Scientist: The target is taurocyamine kinase from Schistosoma mansoni, specifically its phosphagen kinase N-terminal domain: PLTYLAKLLEGASIEKCYTRKYLTPEIIKKYDGKRTTHGATLAHMIRNGAYNNRSICPRTGEAECYSTFIDYLDPLICDYHG

The starting minibinder is: SSPKFRRAQRALRRLKREAKKAKGVDKKEVQKAIDELQKQLDDVAKSGGKGSKRFYRRFFFRIDQVAAMLN

Here is the predicted structure of the unmutated complex.
């Protein structure tokens, strides 16, 4: 579940891990249970980073994720590009 | 066409070349992502390459995520 994955991400650097940096309590609450029309979830996007410290960015599985989870992804992507 | 559009075209071509050489990767997932990116570029090409700033930020971010899957 999303809260478990968020807890695992507490071990990642907030300064170096974009996945953790933008995963605020507000974002978790906002997107708990939210899915794209194809079933993609925030948990799917952060899972790899929760289990793999080298994965510093969320993995989007489809283009619709960028609109569905925009409040998480848009500021993250802007920061990623500087 | 715009400099960002040409840069996006080059990035996708490079990604396609790297995907062909990669071993031990989910080829179906990678190809699906590449097909989506190509479709996005084709749509923007209809406007002469005038994609929004947000479009290119998302496009290049996705390029990098797919490239990471190849390593």
């Amino acid at each position: 579940p999303l809260t478990y994955l968020a807890k695992l991400l507490e071990g990642a650097s907030i300064e170096k891990c974009y996945t953790r940096k933008y995963l605020t309590p507000e974002i978790i609450k906002k997107y708990d249970g939210k899915r794209t029309t194809h079933g993609a979830t925030l948990a799917h996007m952060i899972r790899n980073g929760a289990y793999n410290n080298r994965s510093i960015c969320p993995r989007t599985g489809e283009a619709e994720c960028y609109s569905t989870f925009i409040d998480y992804l848009d500021p993250l992507i802007c920061d990623y590009h500087g | 066409s715009s400099p960002k559009f040409r840069r996006a075209q080059r990035a996708l071509r490079r990604l396609k070349r790297e995907a062909k050489k990669a071993k031990g990767v989910d080829k179906k997932e990678v190809q699906k992502a590449i097909d989506e990116l190509q479709k996005q570029l084709d749509d923007v090409a209809k406007s002469g390459g005038k994609g929004s700033k947000r479009f290119y930020r998302r496009f290049f971010f996705r390029i990098d995520q797919v490239a990471a899957m190849l390593n």

Colleague: Every structure and outcome here reflects a computed view of the interface, not a laboratory measurement.

Scientist: The first trial makes Glu29Gln, Arg57Leu and Phe61Trp in the binder. Glu29 has no steady contact, Arg57 meets target Cys78 and His81, and Phe61 nestles among target Cys57, Pro58, Tyr66, Leu76, Ile77 and Tyr80. What happens to binding?

Colleague: Predicted binding is greatly impaired, and the binder cannot be placed with confidence. No single replacement can be blamed. The starting design remains the template, the best so far, on which each trial builds.

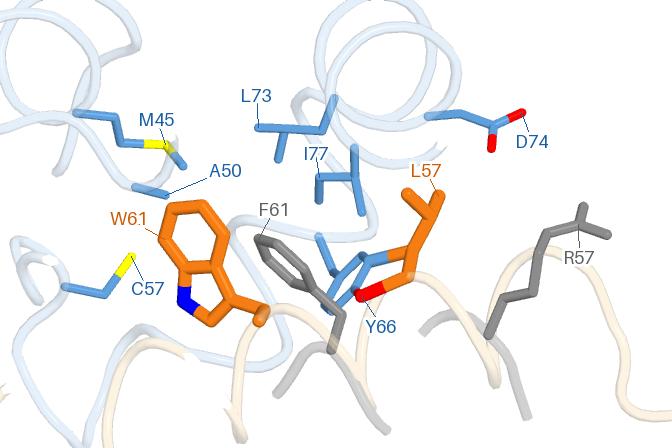
Phe61Trp and Arg57Leu with target Cys57, Tyr66 and Ile77; old side chains are gray, new ones orange and target residues blue. These views use one predicted model apiece and draw its polar contacts as dashes; the description keeps to bonds found in a majority of the models.

Scientist: Gln65, on the binder's third helix, rests against target Cys57. Can Gln65Leu be regarded as beneficial?

Colleague: No, it is predicted to be highly detrimental. No reliable pose emerges, suggesting that the polar amide matters here.

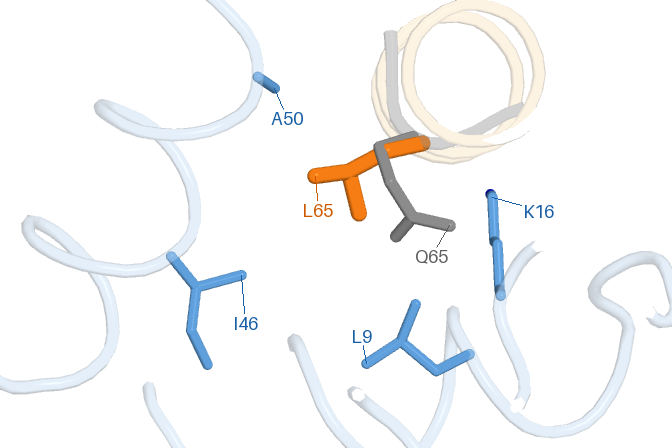
Gln65Leu with target Leu9, Lys16 and Ile46, the old binder overlaid on the new pose.

Scientist: Is binding impaired by Phe61Trp alone, at the ring surrounded by target Tyr66, Ile77 and their neighbours?

Colleague: Yes, severely in the prediction, which no longer settles on a pose. Tryptophan is also aromatic, but may be too bulky for this hydrophobic pocket.

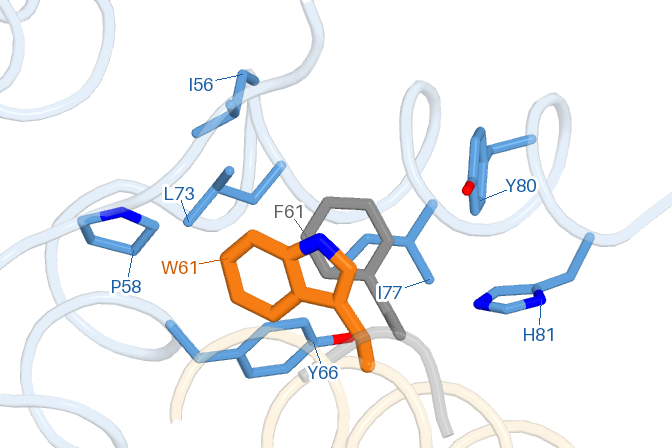
Phe61Trp with target Pro58, Tyr66, Ile77 and Tyr80.

Scientist: Phe61Arg, Arg62Leu and Asp64Val replace that ring and two hydrogen bonders: Arg62 reaches the backbone of target Thr60, and Asp64 reaches target Tyr80. Gain, loss, or wash?

Colleague: A large predicted loss, with no dependable placement. Burying a charge in the pocket is a plausible cause, though removing the polar contacts could contribute.

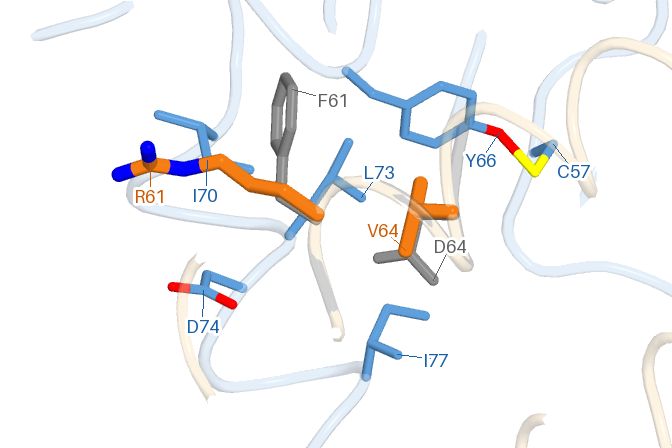
Phe61Arg and Asp64Val with target Cys57, Tyr66 and Ile77, the old binder overlaid on the new pose.

Scientist: Back beside target Cys57, explain what Gln65Ile does to binding.

Colleague: It greatly impairs modelled binding and leaves the pose uncertain. Leucine and isoleucine branch differently yet fare alike, which points toward lost polarity as the problem.

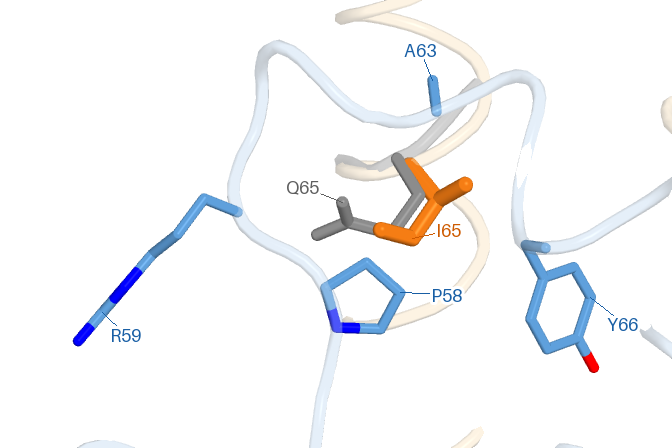
Gln65Ile with target Pro58, Arg59 and Tyr66, the old binder overlaid on the new pose.

Scientist: Arg62Tyr replaces the arginine bonded to the backbone of target Thr60. Is that beneficial?

Colleague: Yes, it is predicted to be, and this becomes the template. The tyrosine lies against target Glu62, Ala63 and Tyr66 and hydrogen bonds to the Ala63 backbone. That broader fit apparently outweighs binder Glu36 now sitting near the similarly charged target Glu62.

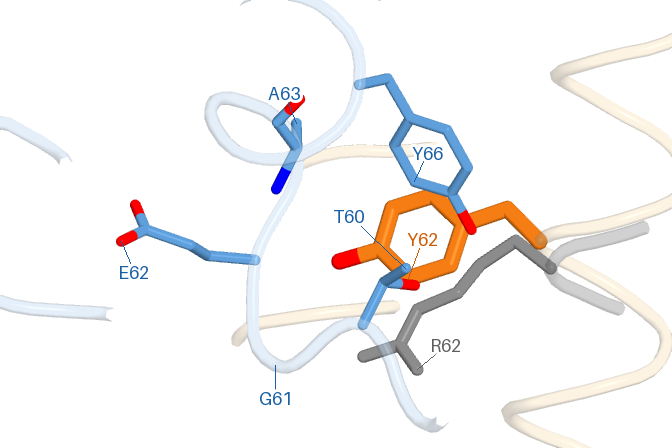
Arg62Tyr with target Thr60, Glu62, Ala63 and Tyr66.

Scientist: Is binding impaired by Tyr62Glu, which removes that ring from target Glu62, Ala63 and Tyr66?

Colleague: No, predicted binding is preserved, and the template keeps tyrosine. The glutamate hydrogen bonds to target Thr60 and Tyr66, perhaps compensating for the ring. Binder Glu36 loses both its proximity to target Glu62 and its packing against target Ala63.

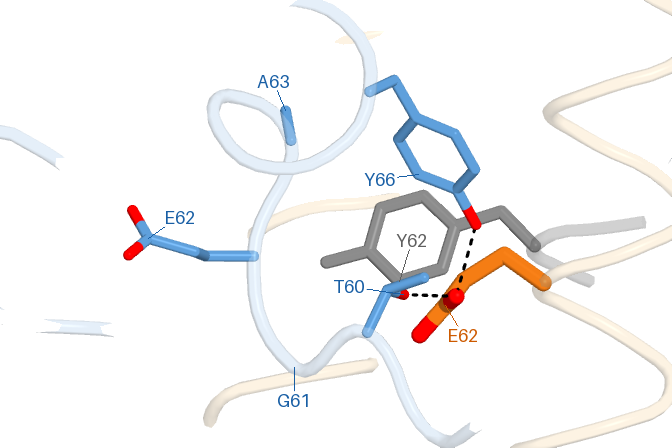
Tyr62Glu with target Thr60, Ala63 and Tyr66.

Scientist: Next come Gln40Met and Val44Ile on the binder's second helix, with Arg58Phe on the third. Gln40 grazes target Ala63, Val44 has no steady contact, and Arg58 brushes target Tyr66, Ile70, Asp74 and Ile77. Gain, loss, or wash?

Colleague: A predicted gain, and all three enter the template. Phe58 packs against target Thr60, Ala63 and Tyr66, while Met40 and Ile44 touch no more than their predecessors. Binder Phe61 and Tyr62 give up target Tyr66, with Tyr62 picking up target Thr60. The new aromatic packing may explain the gain, but this trial does not isolate it.

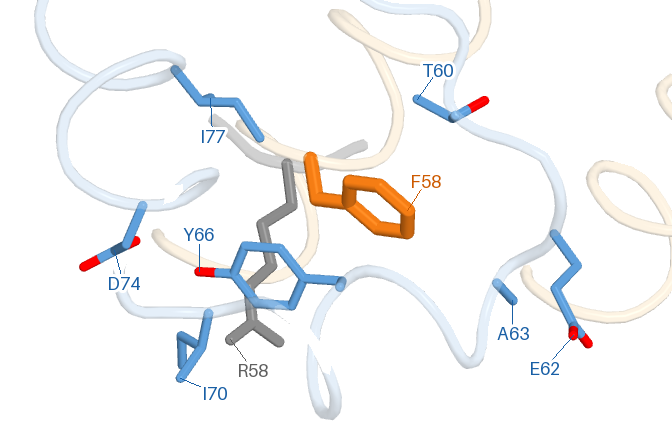
Arg58Phe with target Thr60, Ala63 and Tyr66.

Scientist: Binder Tyr62 now leans on target Thr60. What does Tyr62Leu do?

Colleague: It sharply impairs predicted binding, leaving no trustworthy pose. Arginine, tyrosine and glutamate side chains can all hydrogen bond, so leucine's inability to do so is a likely reason.

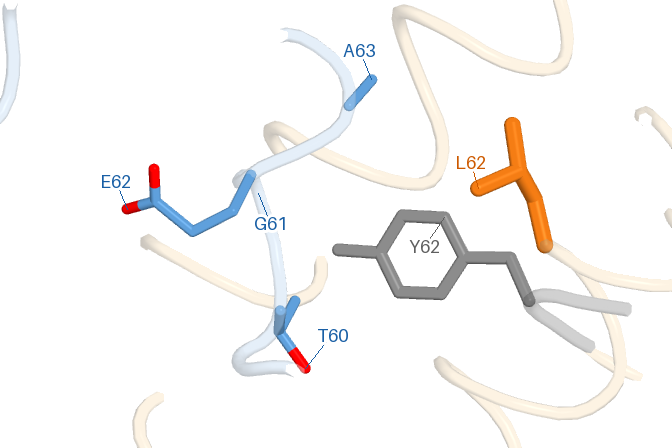
Tyr62Leu with target Thr60, Gly61, Glu62 and Ala63.

Scientist: Binder Phe60 only skims target His81. Can Phe60Leu be considered beneficial?

Colleague: No, the prediction is that it is probably detrimental, so Phe60 stays. Leucine skims the same histidine, and binder Phe58 gains contact with target Ile77. These contacts do not explain a decline.

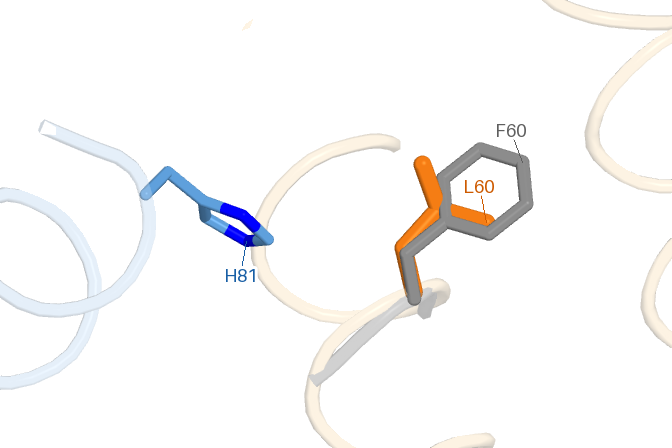
Phe60Leu with target His81.

Scientist: Is binding impaired by Phe55Lys, Phe60Leu and Tyr62Glu together? Phe55 has no steady partner, Phe60 grazes target His81, and Tyr62 meets target Thr60.

Colleague: No, computed binding is preserved, and the template stands. Binder Glu62 touches and hydrogen bonds to target Thr60, Leu60 still grazes the histidine, and Lys55 finds no partner. Binder Phe58 trades target Thr60 for Ile77, and binder Glu36 escapes its like-charge pairing. Small gains may offset a cost from Leu60.

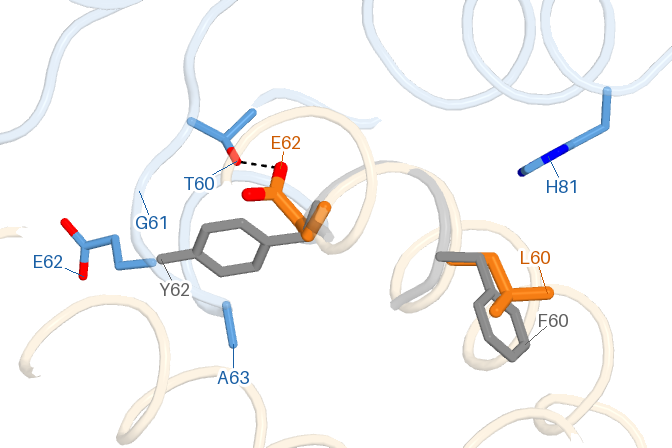
Tyr62Glu and Phe60Leu with target Thr60 and His81.

Scientist: Consider Phe58Gln, Phe60Thr and Met69Glu. Phe58 covers target Thr60, Ala63 and Tyr66, while Phe60 and Met69 lightly touch target His81 and Arg59, respectively. Gain, loss, or wash?

Colleague: A predicted wash, so none is kept. Gln58 retains only target Tyr66, Thr60 packs against target His81, and Glu69 forms a salt bridge with target Arg59. Binder Arg54 gains target Ile70, and binder Phe61 and Tyr62 regain target Tyr66, with Tyr62 leaving target Thr60. The additions may balance the lost ring.

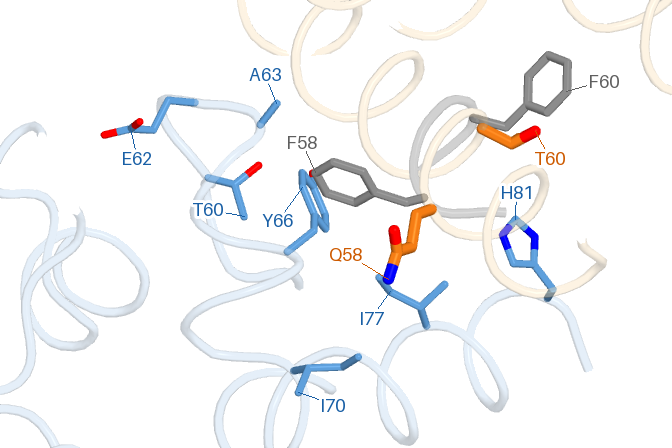
Phe58Gln and Phe60Thr with target Ala63, Tyr66 and His81.

Scientist: What do Phe55Lys, Tyr62Glu and Ile63Phe do to binding? Of the old residues, only Tyr62 has a steady contact, with target Thr60.

Colleague: They enhance predicted binding, and all join the template. Binder Glu62 hydrogen bonds to target Thr60 and Tyr66 and packs against the latter. Binder Met40 gains target Tyr66, and binder Arg54 settles against target Ile70 and Asp74. The like-charge pairing at binder Glu36 disappears, while binder Phe58 leaves target Thr60 and Ala63. Neither Lys55 nor Phe63 steadily touches the target, so they may influence how the helices sit. The credit belongs to the combination.

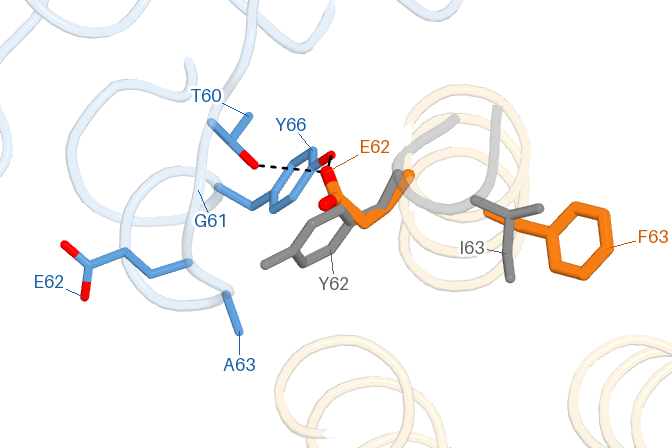
Tyr62Glu and Ile63Phe with target Thr60, Ala63 and Tyr66.

Scientist: Binder Arg54 lies along target Ile70 and forms a salt bridge with target Asp74. Is Arg54Met beneficial?

Colleague: No, it is predicted to be inconsequential, and arginine stays. Methionine keeps the Ile70 contact, but the bridges from binder positions 54 and 57 to target Asp74 both vanish, and binder Glu36 again nears target Glu62. Those bridges seem dispensable while the packing survives.

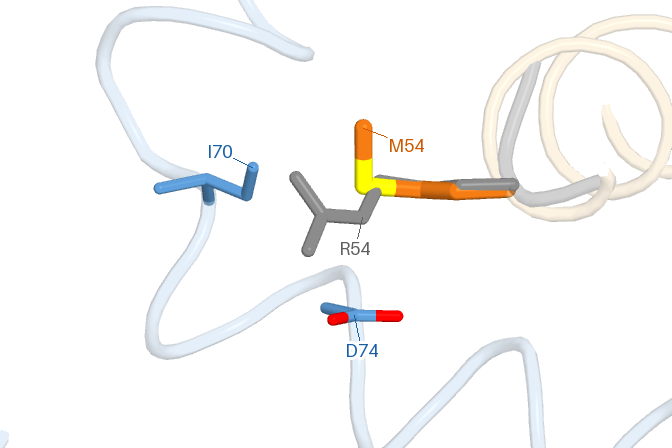
Arg54Met with target Ile70 and Asp74.

Scientist: Is binding impaired by Glu36Asp, Met40Gln and Phe58Arg? Glu36 touches target Glu62 and bonds to the Ala63 backbone, Met40 meets target Ala63 and Tyr66, and Phe58 now spans target Tyr66, Ile70, Asp74 and Ile77.

Colleague: Yes, heavily in the prediction. Asp36 keeps touching but loses the hydrogen bond, Gln40 merely brushes target Tyr66, and Arg58 holds only that tyrosine. Binder Arg54 loses its packing and binder Arg57 its salt bridge. A new bridge from binder Lys32 to target Glu62 apparently cannot make up for so much lost fit.

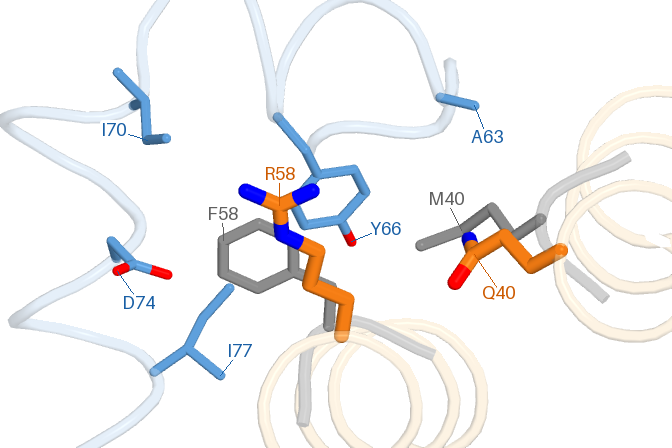
Phe58Arg and Met40Gln with target Ala63, Tyr66, Ile70 and Ile77.

Scientist: Now Arg57Tyr, Phe61Leu and Asp64Phe. Arg57 engages target Asp74, Cys78 and His81, Phe61 fills the pocket, and Asp64 bonds to target Tyr80. Gain, loss, or wash?

Colleague: A large computed loss, without a credible pose. Leucine may underfill the pocket, and phenylalanine cannot supply aspartate's hydrogen bond, but the three effects cannot be separated.

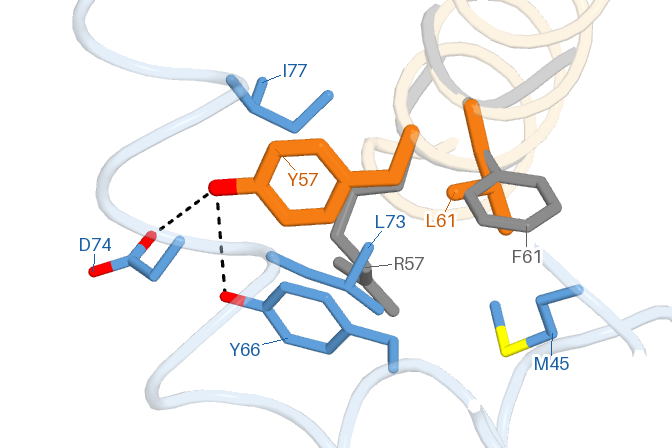
Phe61Leu and Arg57Tyr with target Tyr66, Asp74 and Ile77, the old binder overlaid on the new pose.

Scientist: Binder Lys55 makes no steady target contact. Explain what the reversal Lys55Phe does.

Colleague: It greatly impairs predicted binding. Phe55 has no steady contact either, yet binder Glu36 loses its backbone hydrogen bond, Met40 loses target Tyr66, and Arg54 loses target Ile70. New contacts link binder Arg54, Phe58 and Glu62 to target Tyr66, Ala63 and Thr60, respectively. Lysine therefore seems to matter indirectly in this template, perhaps through the alignment of the helices.

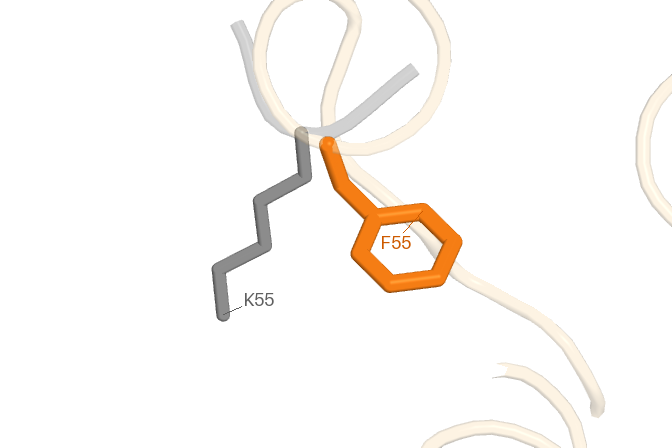
Lys55Phe, with no target residue close enough to be drawn.

Scientist: Can Phe58Arg alone be regarded as beneficial? It replaces the ring across target Tyr66, Ile70, Asp74 and Ile77.

Colleague: No, it is detrimental to modelled binding. Arginine touches target Tyr66 and bonds to its backbone but abandons the rest, while binder Arg54 loses its packing and binder Arg57 its salt bridge. The ring probably suits this largely hydrophobic surface better. The decline is milder than with Glu36Asp and Met40Gln included, suggesting that at least one of those also costs something.

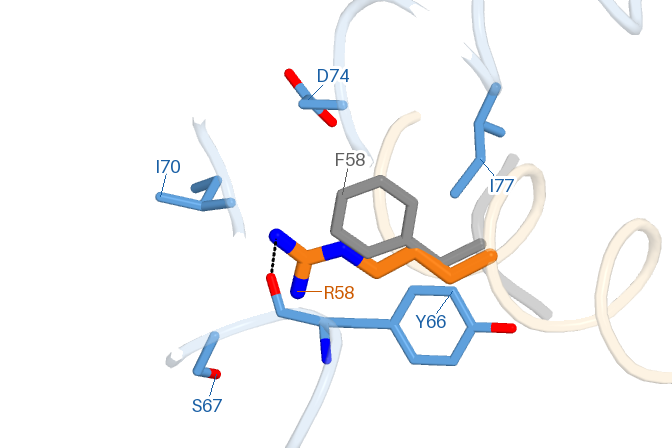
Phe58Arg with target Tyr66, Ile70, Asp74 and Ile77.

Scientist: Take Met40Trp, Phe58Glu and Gln65Trp. Met40 touches target Ala63 and Tyr66, Phe58 covers that same hydrophobic surface, and Gln65 meets target Cys57. Gain, loss, or wash?

Colleague: A large predicted loss, with the binder's position unresolved. The tryptophans may crowd the interface, and glutamate may be repelled by target Asp74, though no cause is isolated.

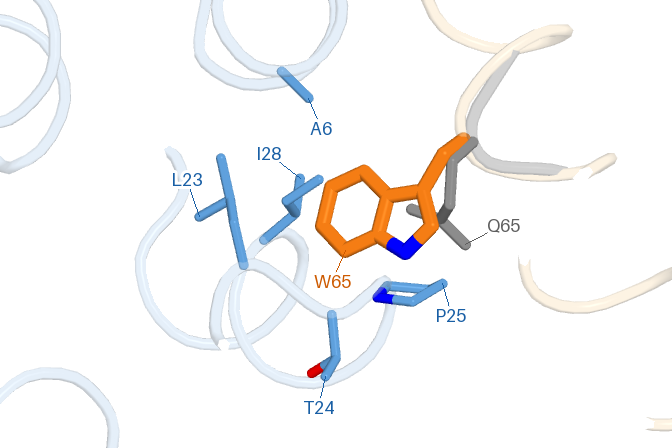
Gln65Trp with target Leu23, Pro25 and Ile28, the old binder overlaid on the new pose.

Scientist: Which design comes out best overall?

Colleague: The template carrying Gln40Met, Val44Ile, Phe55Lys, Arg58Phe, Arg62Glu and Ile63Phe. It is predicted to bind far better than the start, with a confidently modelled interface: SSPKFRRAQRALRRLKREAKKAKGVDKKEVQKAIDELQKMLDDIAKSGGKGSKRKYRFFFFEFDQVAAMLN

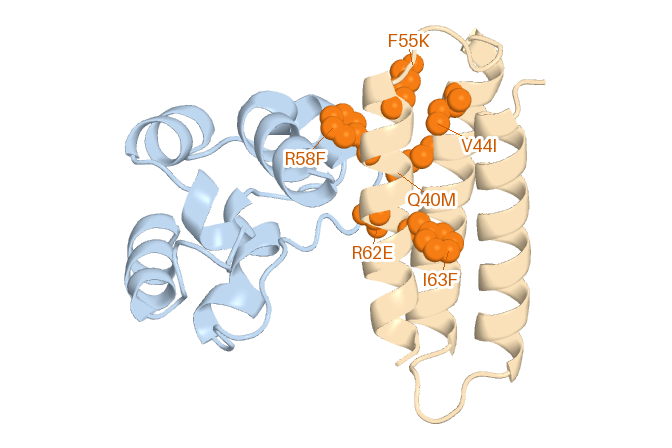
The whole final complex, with the target pale blue, the binder pale orange and side chains that differ from the start as orange spheres.

Scientist: So what does this target want from a binder?

Colleague: The predictions favor a hydrophobic centre with polar edges, presented mainly by the binder's third helix. Phe61 fills the pocket lined by target Cys57, Pro58, Tyr66, Leu76, Ile77 and Tyr80, while Phe58 covers target Tyr66, Ile70 and Ile77. Around them, the favored binder has a hydrogen bonding side chain at 62, glutamate or tyrosine, near target Thr60, and keeps Gln65 beside target Cys57.

Binder Arg57 and Asp64 engage target His81 and Tyr80, and binder Glu36 and Met40 add support around target Ala63, though none of these is tested alone. Binder position 54 accepts arginine or methionine against target Ile70, and position 55 favors lysine over phenylalanine in the final design despite lacking a steady contact.

The predictions argue against tryptophan at binder position 61, leucine at 62, leucine or isoleucine at 65, and arginine at 58. They also caution against trading packing for salt bridges, which can come and go here with little change in expected binding.